Student: The target is bacterial 3-isopropylmalate dehydratase: MSISNTIVVDGKVWKFGDDINTDFMAPSFSKGMEWEQAKKTILHIHEGFTEGVAEGDVIVAGANFGCGSSRQQAPANLKMLGIGCVVAESFGRIFFRNAVAIALPVMACPGISEAFNEGDDLQLDFEKSLVKNVTQGTEMQGALMPEDLLKIVRAGGVMAVLKEEAAA

The starting binder is this nanobody: QVQLVESGGGMVQPGGSLRLSCAASGFTFSKYRMSWVRRAPGKGPEWVSSIRYDGASKYYADSVKGRFTISRDNAKNTLYLQMNSLKPEDTALYYCAKGRGYFVFGFADWGQGTQVTVSS

Structure prediction before any mutation:
């Protein structure tokens, strides 16, 4: 059955602009806070984001998402919030690498900012890098995912999870 | 502490129908994708169906498409599976599972299961 090897993100879009730096994702003032308190600080420029975000929701952003100083906690915080994927016009190089390392799905997709509105439904096929705007009925092609990210994502597929649950 | 309790299983003849329920507690049900998984005798687990946290998207395995309908009631923290046109091949222990991360088909927690038996 090929469906266990298909990785699909399906969530609502939370939209951001250009130059969202890592300090917005992991503010220095939140260092040392408990997670329940710290999570309220993540991307606080978007009011209601952490209160409203649900498991599998997607960030759509403009250019240079994750720019600024290196913060290994930045992509980790997004993953802990349950973000299914970040799709942006472009990424800061270090942020992108750090996201891949922890299996936070990230995809560069030129034109994504114009293609999606806040609250639109986004579906993403990781193997094909095919992005659907379900709300508007459109599709677009994103950049192919790095092999390292695909290997990690595939290892976490349904059958691997089910085998781990059975072994336990 | 996540708790998932399945019910509604039983014995039916081929062509019959059953409705499974799963009562959920210990987490914010309305924020998580939910799934049904089944395990037939002597076989490994098989994904059956998934539904997005708000019910907007529903997914089915090819083997059940058109016959099974997944639904949820977020006000009652309950997941459902309507199973129609049942076949002997649908005989299995059916589990309710809480979603995990960005995978539509990933699971973090699952219940004890409810037995469905389809035979003449």
């Amino acid at each position: 059955m090929s469906i266990s090897n298909t990785i699909v993100v399906d969530g609502k879009v939370w939209k951001f602009g250009d130059d969202i730096n890592t300090d917005f994702m992991a503010p220095s003032f939140s260092k040392g806070m408990e997670w329940e308190q710290a999570k309220k600080t993540i991307l606080h420029i978007h009011e209601g984001f952490t209160e409203g975000v649900a498991e599998g929701d997607v960030i759509v952003a403009g250019a240079n998402f994750g720019c600024g100083s290196s913060r290994q906690q930045a992509p980790a915080n997004l993953k802990m919030l349950g973000i299914g994927c970040v799709v942006a016009e472009s990424f800061g190089r270090i942020f992108f690498r750090n996201a891949v390392a922890i299996a936070l799905p990230v995809m560069a997709c030129p034109g994504i900012s114009e293609a999606f509105n806040e609250g639109d439904d986004l579906q993403l096929d990781f193997e094909k890098s095919l992005v659907k705007n379900v709300t508007q009925g459109t599709e677009m092609q994103g950049a192919l995912m790095p092999e390292d990210l695909l290997k990690i994502v595939r290892a976490g597929g349904v059958m691997a999870v089910l085998k781990e649950e059975a072994a336990a | 502490q996540v708790q998932l309790v399945e019910s509604g299983g039983g014995m039916v003849q081929p062509g019959g129908s059953l409705r499974l329920s799963c009562a959920a507690s210990g987490f914010t049900f309305s924020k998580y994708r939910m799934s049904w998984v089944r395990r037939a005798p002597g076989k490994g687990p098989e994904w059956v169906s998934s539904i997005r946290y708000d019910g907007a998207s529903k997914y089915y395995a090819d083997s059940v498409k058109g016959r099974f309908t997944i639904s949820r009631d977020n006000a009652k923290n309950t997941l459902y599976l309507q199973m129609n046109s049942l076949k002997p091949e649908d005989t299995a222990l059916y589990y309710c599972a809480k979603g995990r991360g960005y995978f539509v088909f990933g699971f973090a927690d699952w219940g004890q299961g409810t037995q469905v038996t389809v035979s003449s």

Where do they meet?

Tutor: The binder's CDR1 lies against target residues E51 to E55, and CDR2 faces the target's acidic D10, D57 and D121. CDR3 pairs its backbone with target V8 and covers a largely nonpolar patch around target P105 and V153. Numbering runs sequentially along each chain, without an antibody scheme. Both the structures and the binding outcomes are computed predictions, not measurements.

Student: What does the mutation F107D in CDR3 do?

Tutor: It is predicted to impair binding. F107 rests against target V158, whereas aspartate finds no lasting partner. The binder shifts, and its V104 loses the backbone pairing with target V8, suggesting that the nonpolar contact helps seat the loop.

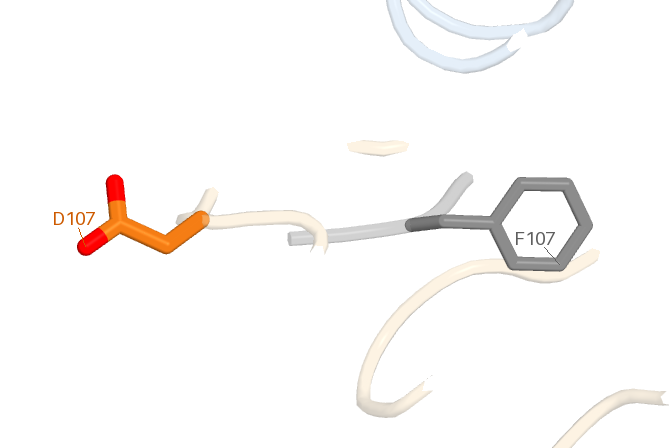
F107D, with the old binder laid onto the new pose, the old side chain gray and the new orange; target residues, blue in other close-ups, are too distant to be drawn. These views use one predicted model apiece and draw its polar contacts as dashes; the text counts only contacts that most of the models share.

Student: And Y32R in CDR1?

Tutor: This candidate is also predicted to impair binding. Tyrosine lies against target E55, and arginine keeps that contact while adding a salt bridge. The pose moves, however, so the charge pair may come at the expense of the overall fit.

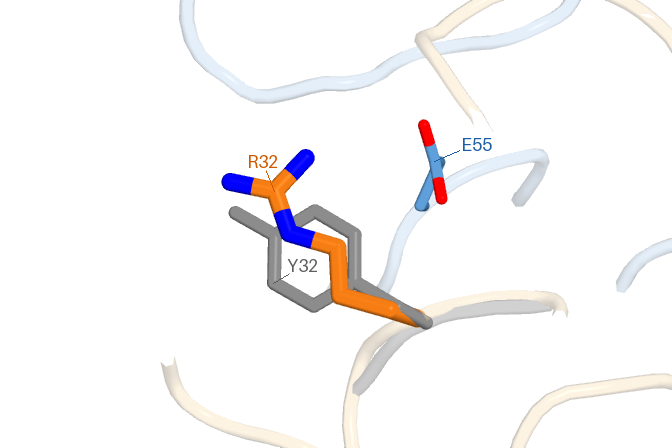
Y32R beside target E55.

Student: What about Y32R+G101K?

Tutor: The pair is predicted to impair binding greatly. R32 touches target E55 without a salt bridge. In CDR3, the backbone hydrogen bond from G101 to target E55 disappears, and the lysine reaches target K79 and G82 instead. Since Y32R alone costs less, G101K probably adds to the damage.

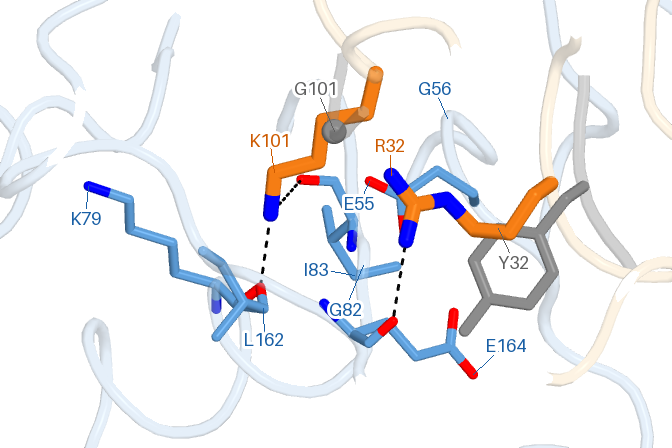
Y32R+G101K with target residues including E55, K79 and G82.

Student: How does Y59L+R100T fare?

Tutor: It is predicted to impair binding severely. Y59 in CDR2 hydrogen-bonds to target D10 and Q123, which leucine's side chain cannot do, while R100 in CDR3 only grazes the target. No reliable pose emerges, so the new contacts are unknown and the blame cannot be divided.

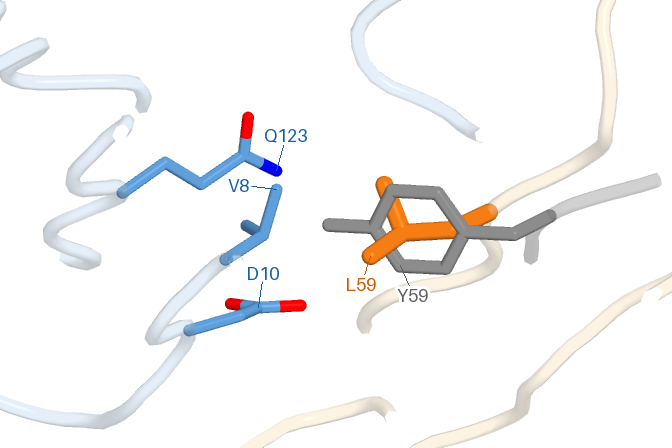
Y59L with target V8, D10 and Q123.

Student: What happens with A108Y in CDR3?

Tutor: Predicted binding is essentially unchanged. Alanine hardly reaches target E165, whereas tyrosine lies against target E55 and hydrogen-bonds to it. The contacts do not explain why this brings no benefit. The starting design remains the running best.

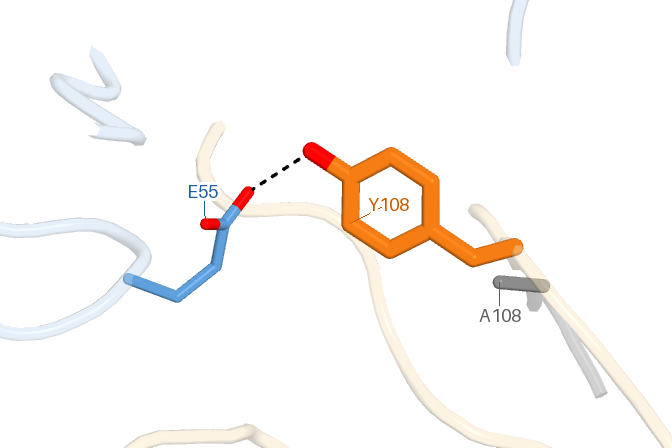
A108Y beside target E55.

Student: And Y59L+Y102L?

Tutor: Together they are predicted to impair binding greatly. Y102 in CDR3 covers target G84, P105 and V153 and hydrogen-bonds to the backbone of target A103. The leucines remove the rings and hydroxyls of both tyrosines, and the binder cannot be placed with confidence. Neither mutation is isolated here.

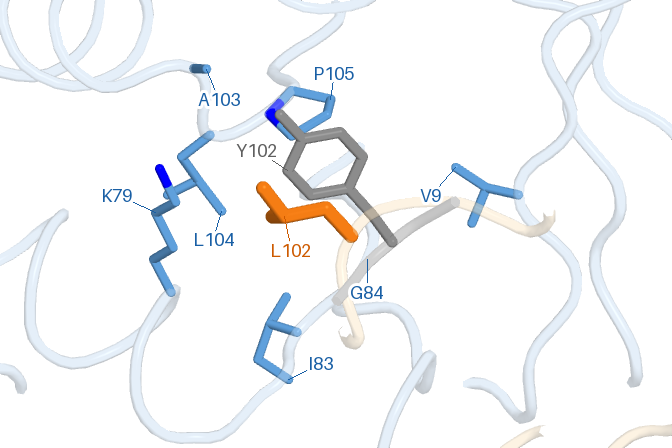
Y102L among target residues including G84, A103 and P105.

Student: What does A56K+G106D do?

Tutor: This candidate is predicted to improve binding and becomes the running best. A56 in CDR2 has no stable contact, but lysine forms a salt bridge with target D121. Nearby, binder R52 and Y53 gain hydrogen bonds to the backbones of target G11 and K12. Position 106 in CDR3 only skims the target before and after. A positive charge beside the acidic patch is the more obvious explanation, though the mutations come together.

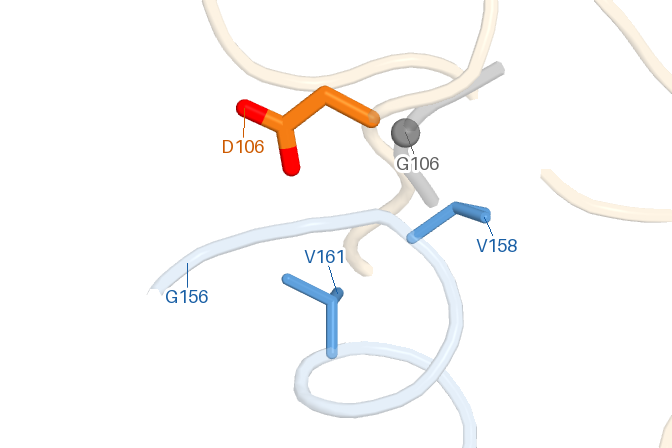
G106D near target G156, V158 and V161.

Student: From there, what about Y59L+D106G?

Tutor: It is predicted to impair binding severely. Position 106 returns to glycine, giving up only a marginal contact, while position 59 loses the side chain that bonds to target D10 and Q123. All three candidates carrying Y59L lack a dependable pose, which points to that mutation without isolating it.

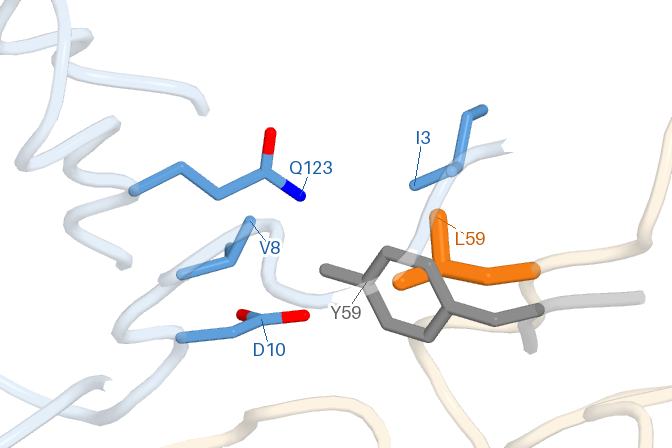
Y59L with target I3, V8, D10 and Q123.

Student: And Y32I+Y102S?

Tutor: The pair is predicted to improve binding, and both mutations join the running best. Isoleucine keeps the contact with target E55. Serine gives up the tyrosine's contacts with target K79 and I83, but stays against target G84 and P105 and hydrogen-bonds to the G84 backbone. Binder Y53 loses its bond to target K12. A small hydroxyl side chain may suit position 102, although either mutation could supply the gain.

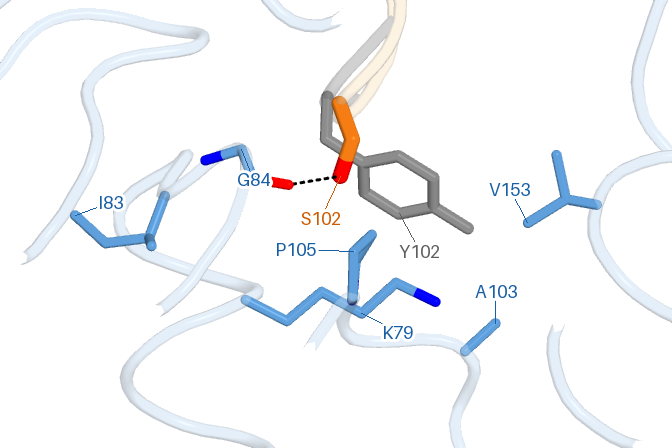
Y102S among target residues including K79, I83, G84 and P105.

Student: How does K31R+R100L compare?

Tutor: It is predicted to impair binding. In CDR1, K31 hydrogen-bonds to the backbones of target E51 and V53; arginine keeps only the first of these and adds contact with target G52. Position 100 retains its backbone bond to target E55. The lost bond may matter, but so may the change at 100.

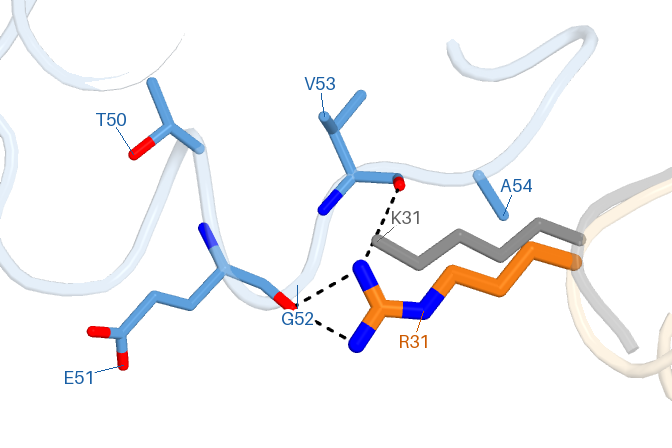
K31R alongside target T50 to A54.

Student: What about Y59H alone?

Tutor: That single mutation is predicted to impair binding greatly. Tyrosine bridges target D10 and Q123, whereas histidine bonds only to D10, and the binder shifts into new contacts elsewhere. The likely lesson is that this position needs tyrosine's reach and hydroxyl, which leucine also lacks.

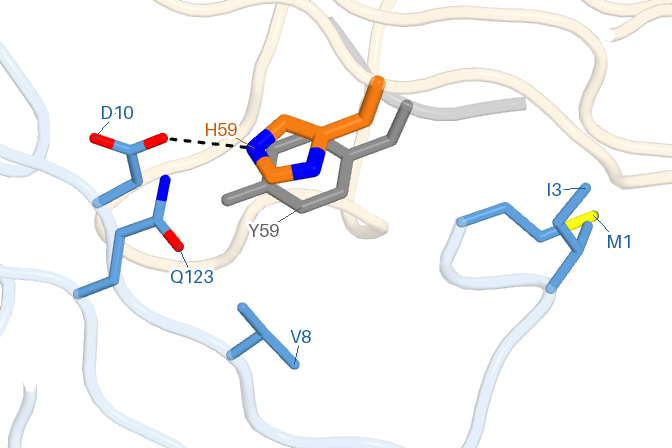
Y59H with target residues including V8, D10 and Q123.

Student: And F105G in CDR3?

Tutor: It is predicted to improve binding and is carried into the running best. Phenylalanine lies against target I3, T6 and V8, while glycine merely brushes T6. Binder Y59 now gains contact with target V8, so removing the ring may let its neighbours settle more closely.

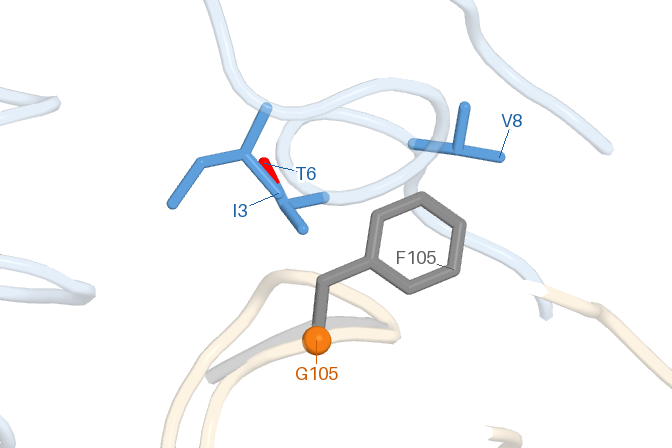
F105G near target I3, T6 and V8.

Student: What does S102D do?

Tutor: Aspartate here is predicted to impair binding severely. Serine's contacts with target G84 and P105 vanish, with no stable replacement at that position. The pose shifts, breaking the backbone bonds from binder G101 to target E55 and from binder V104 to target V8. Plausibly, a negative charge is poorly tolerated against backbone carbonyls and proline.

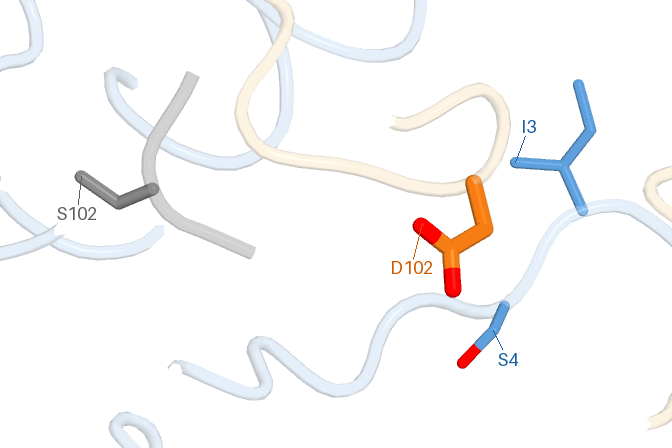
S102D, with the old binder laid onto the new pose and target I3 and S4 drawn.

Student: How about K31W?

Tutor: This mutation is predicted to impair binding. Tryptophan preserves the contact with target A54 and the backbone pairing with target E55, but loses the hydrogen bond to the backbone of target E51. Lysine's flexible, slender donor seems better suited to this spot.

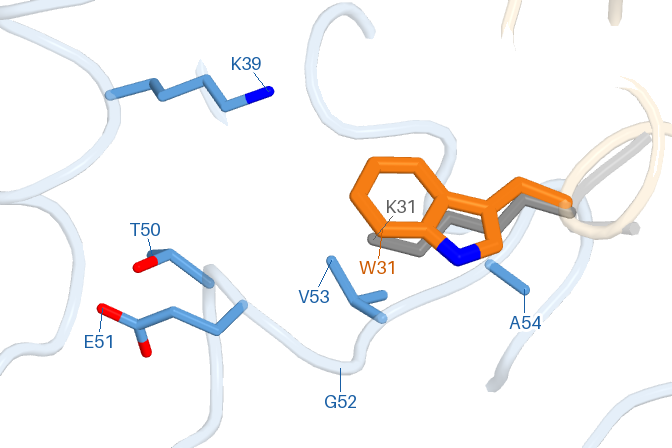
K31W alongside target K39 and T50 to A54.

Student: And G99P in CDR3?

Tutor: It is predicted to impair binding by a wide margin. Both residues scarcely meet target E55, yet the binder moves. Its G101 loses the bond to target E55, its Y59 no longer rests on target D10, and its S102 leaves target P105. Proline's constrained backbone probably distorts the loop.

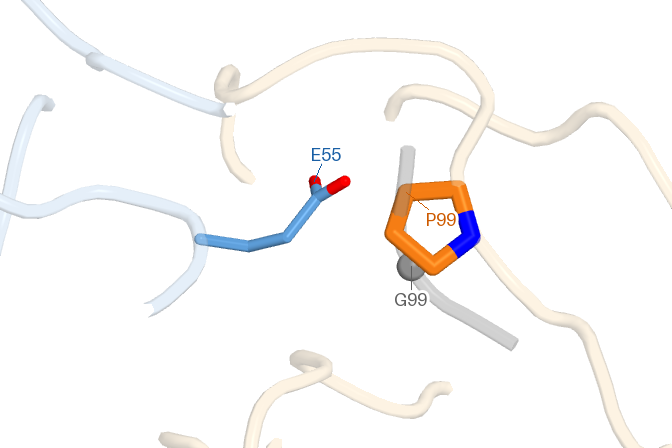
G99P near target E55.

Student: What happens with Y53P+S102T?

Tutor: The two are predicted to impair binding greatly. In CDR2, proline keeps the contact with target A54 but loses tyrosine's packing and hydrogen bond with target D57. Threonine stays against target G84 and P105 without serine's hydrogen bond. Either loss, or both, could be responsible.

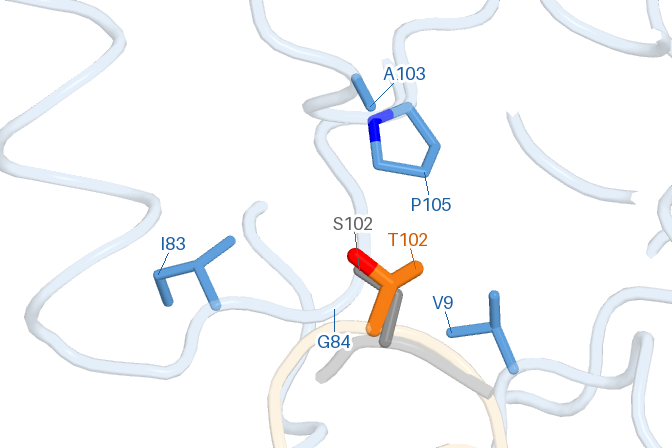
S102T among target residues including G84, A103 and P105.

Student: And G105H+D106Y?

Tutor: This candidate is predicted to impair binding. Both old residues make only glancing contact. Histidine lies against target S4 and T6, while tyrosine meets target S2, S4 and N5 and hydrogen-bonds to the backbones of target S4 and R154. These added contacts do not explain the result, though a cost for bulk at 105 would agree with F105G.

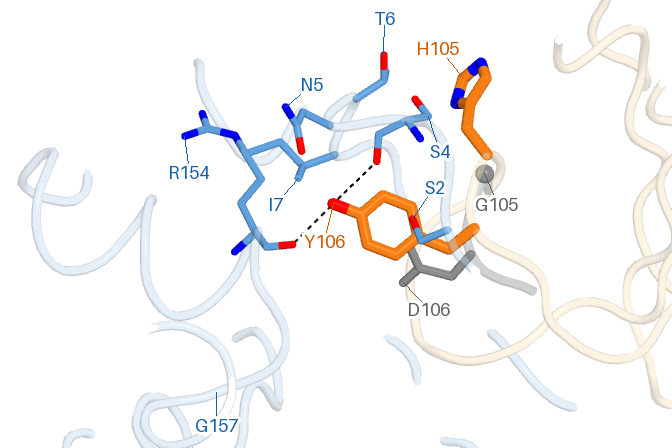
G105H+D106Y with target residues including S2, S4, N5, T6 and R154.

Student: Which design comes out best overall?

Tutor: The one carrying Y32I+A56K+Y102S+F105G+G106D, which is predicted to bind far better than the start, with a confidently modelled interface: QVQLVESGGGMVQPGGSLRLSCAASGFTFSKIRMSWVRRAPGKGPEWVSSIRYDGKSKYYADSVKGRFTISRDNAKNTLYLQMNSLKPEDTALYYCAKGRGSFVGDFADWGQGTQVTVSS

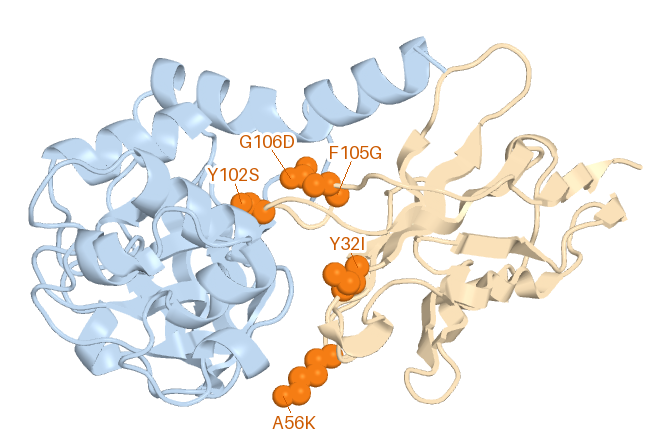
The whole final complex, with the target pale blue, the binder pale orange and the side chains that differ from the start as orange spheres.

Student: So what does this target want from a binder?

Tutor: The predictions favor positive charges and hydrogen-bond donors in CDR2. Binder R52 pairs with target D10 and D121, K56 with target D121, and Y53 with target D57, while Y59 bridges target D10 and Q123. In CDR1, they favor lysine at 31 and accept isoleucine at 32.

In CDR3, they favor serine at 102 against target G84, and glycines at 99, 101 and 105. Nonpolar side chains complete the loop's interface: F103 covers target I7, V9, P105, F126 and V153, V104 pairs its backbone with target V8, and F107 rests on target V161.

They disfavor aspartate at binder positions 102 or 107, proline at 99, arginine at 32, bulky rings at 31 or 105, and shorter side chains at 59. Here, preserving the pose and its backbone hydrogen bonds appears to count for more than simply adding contacts.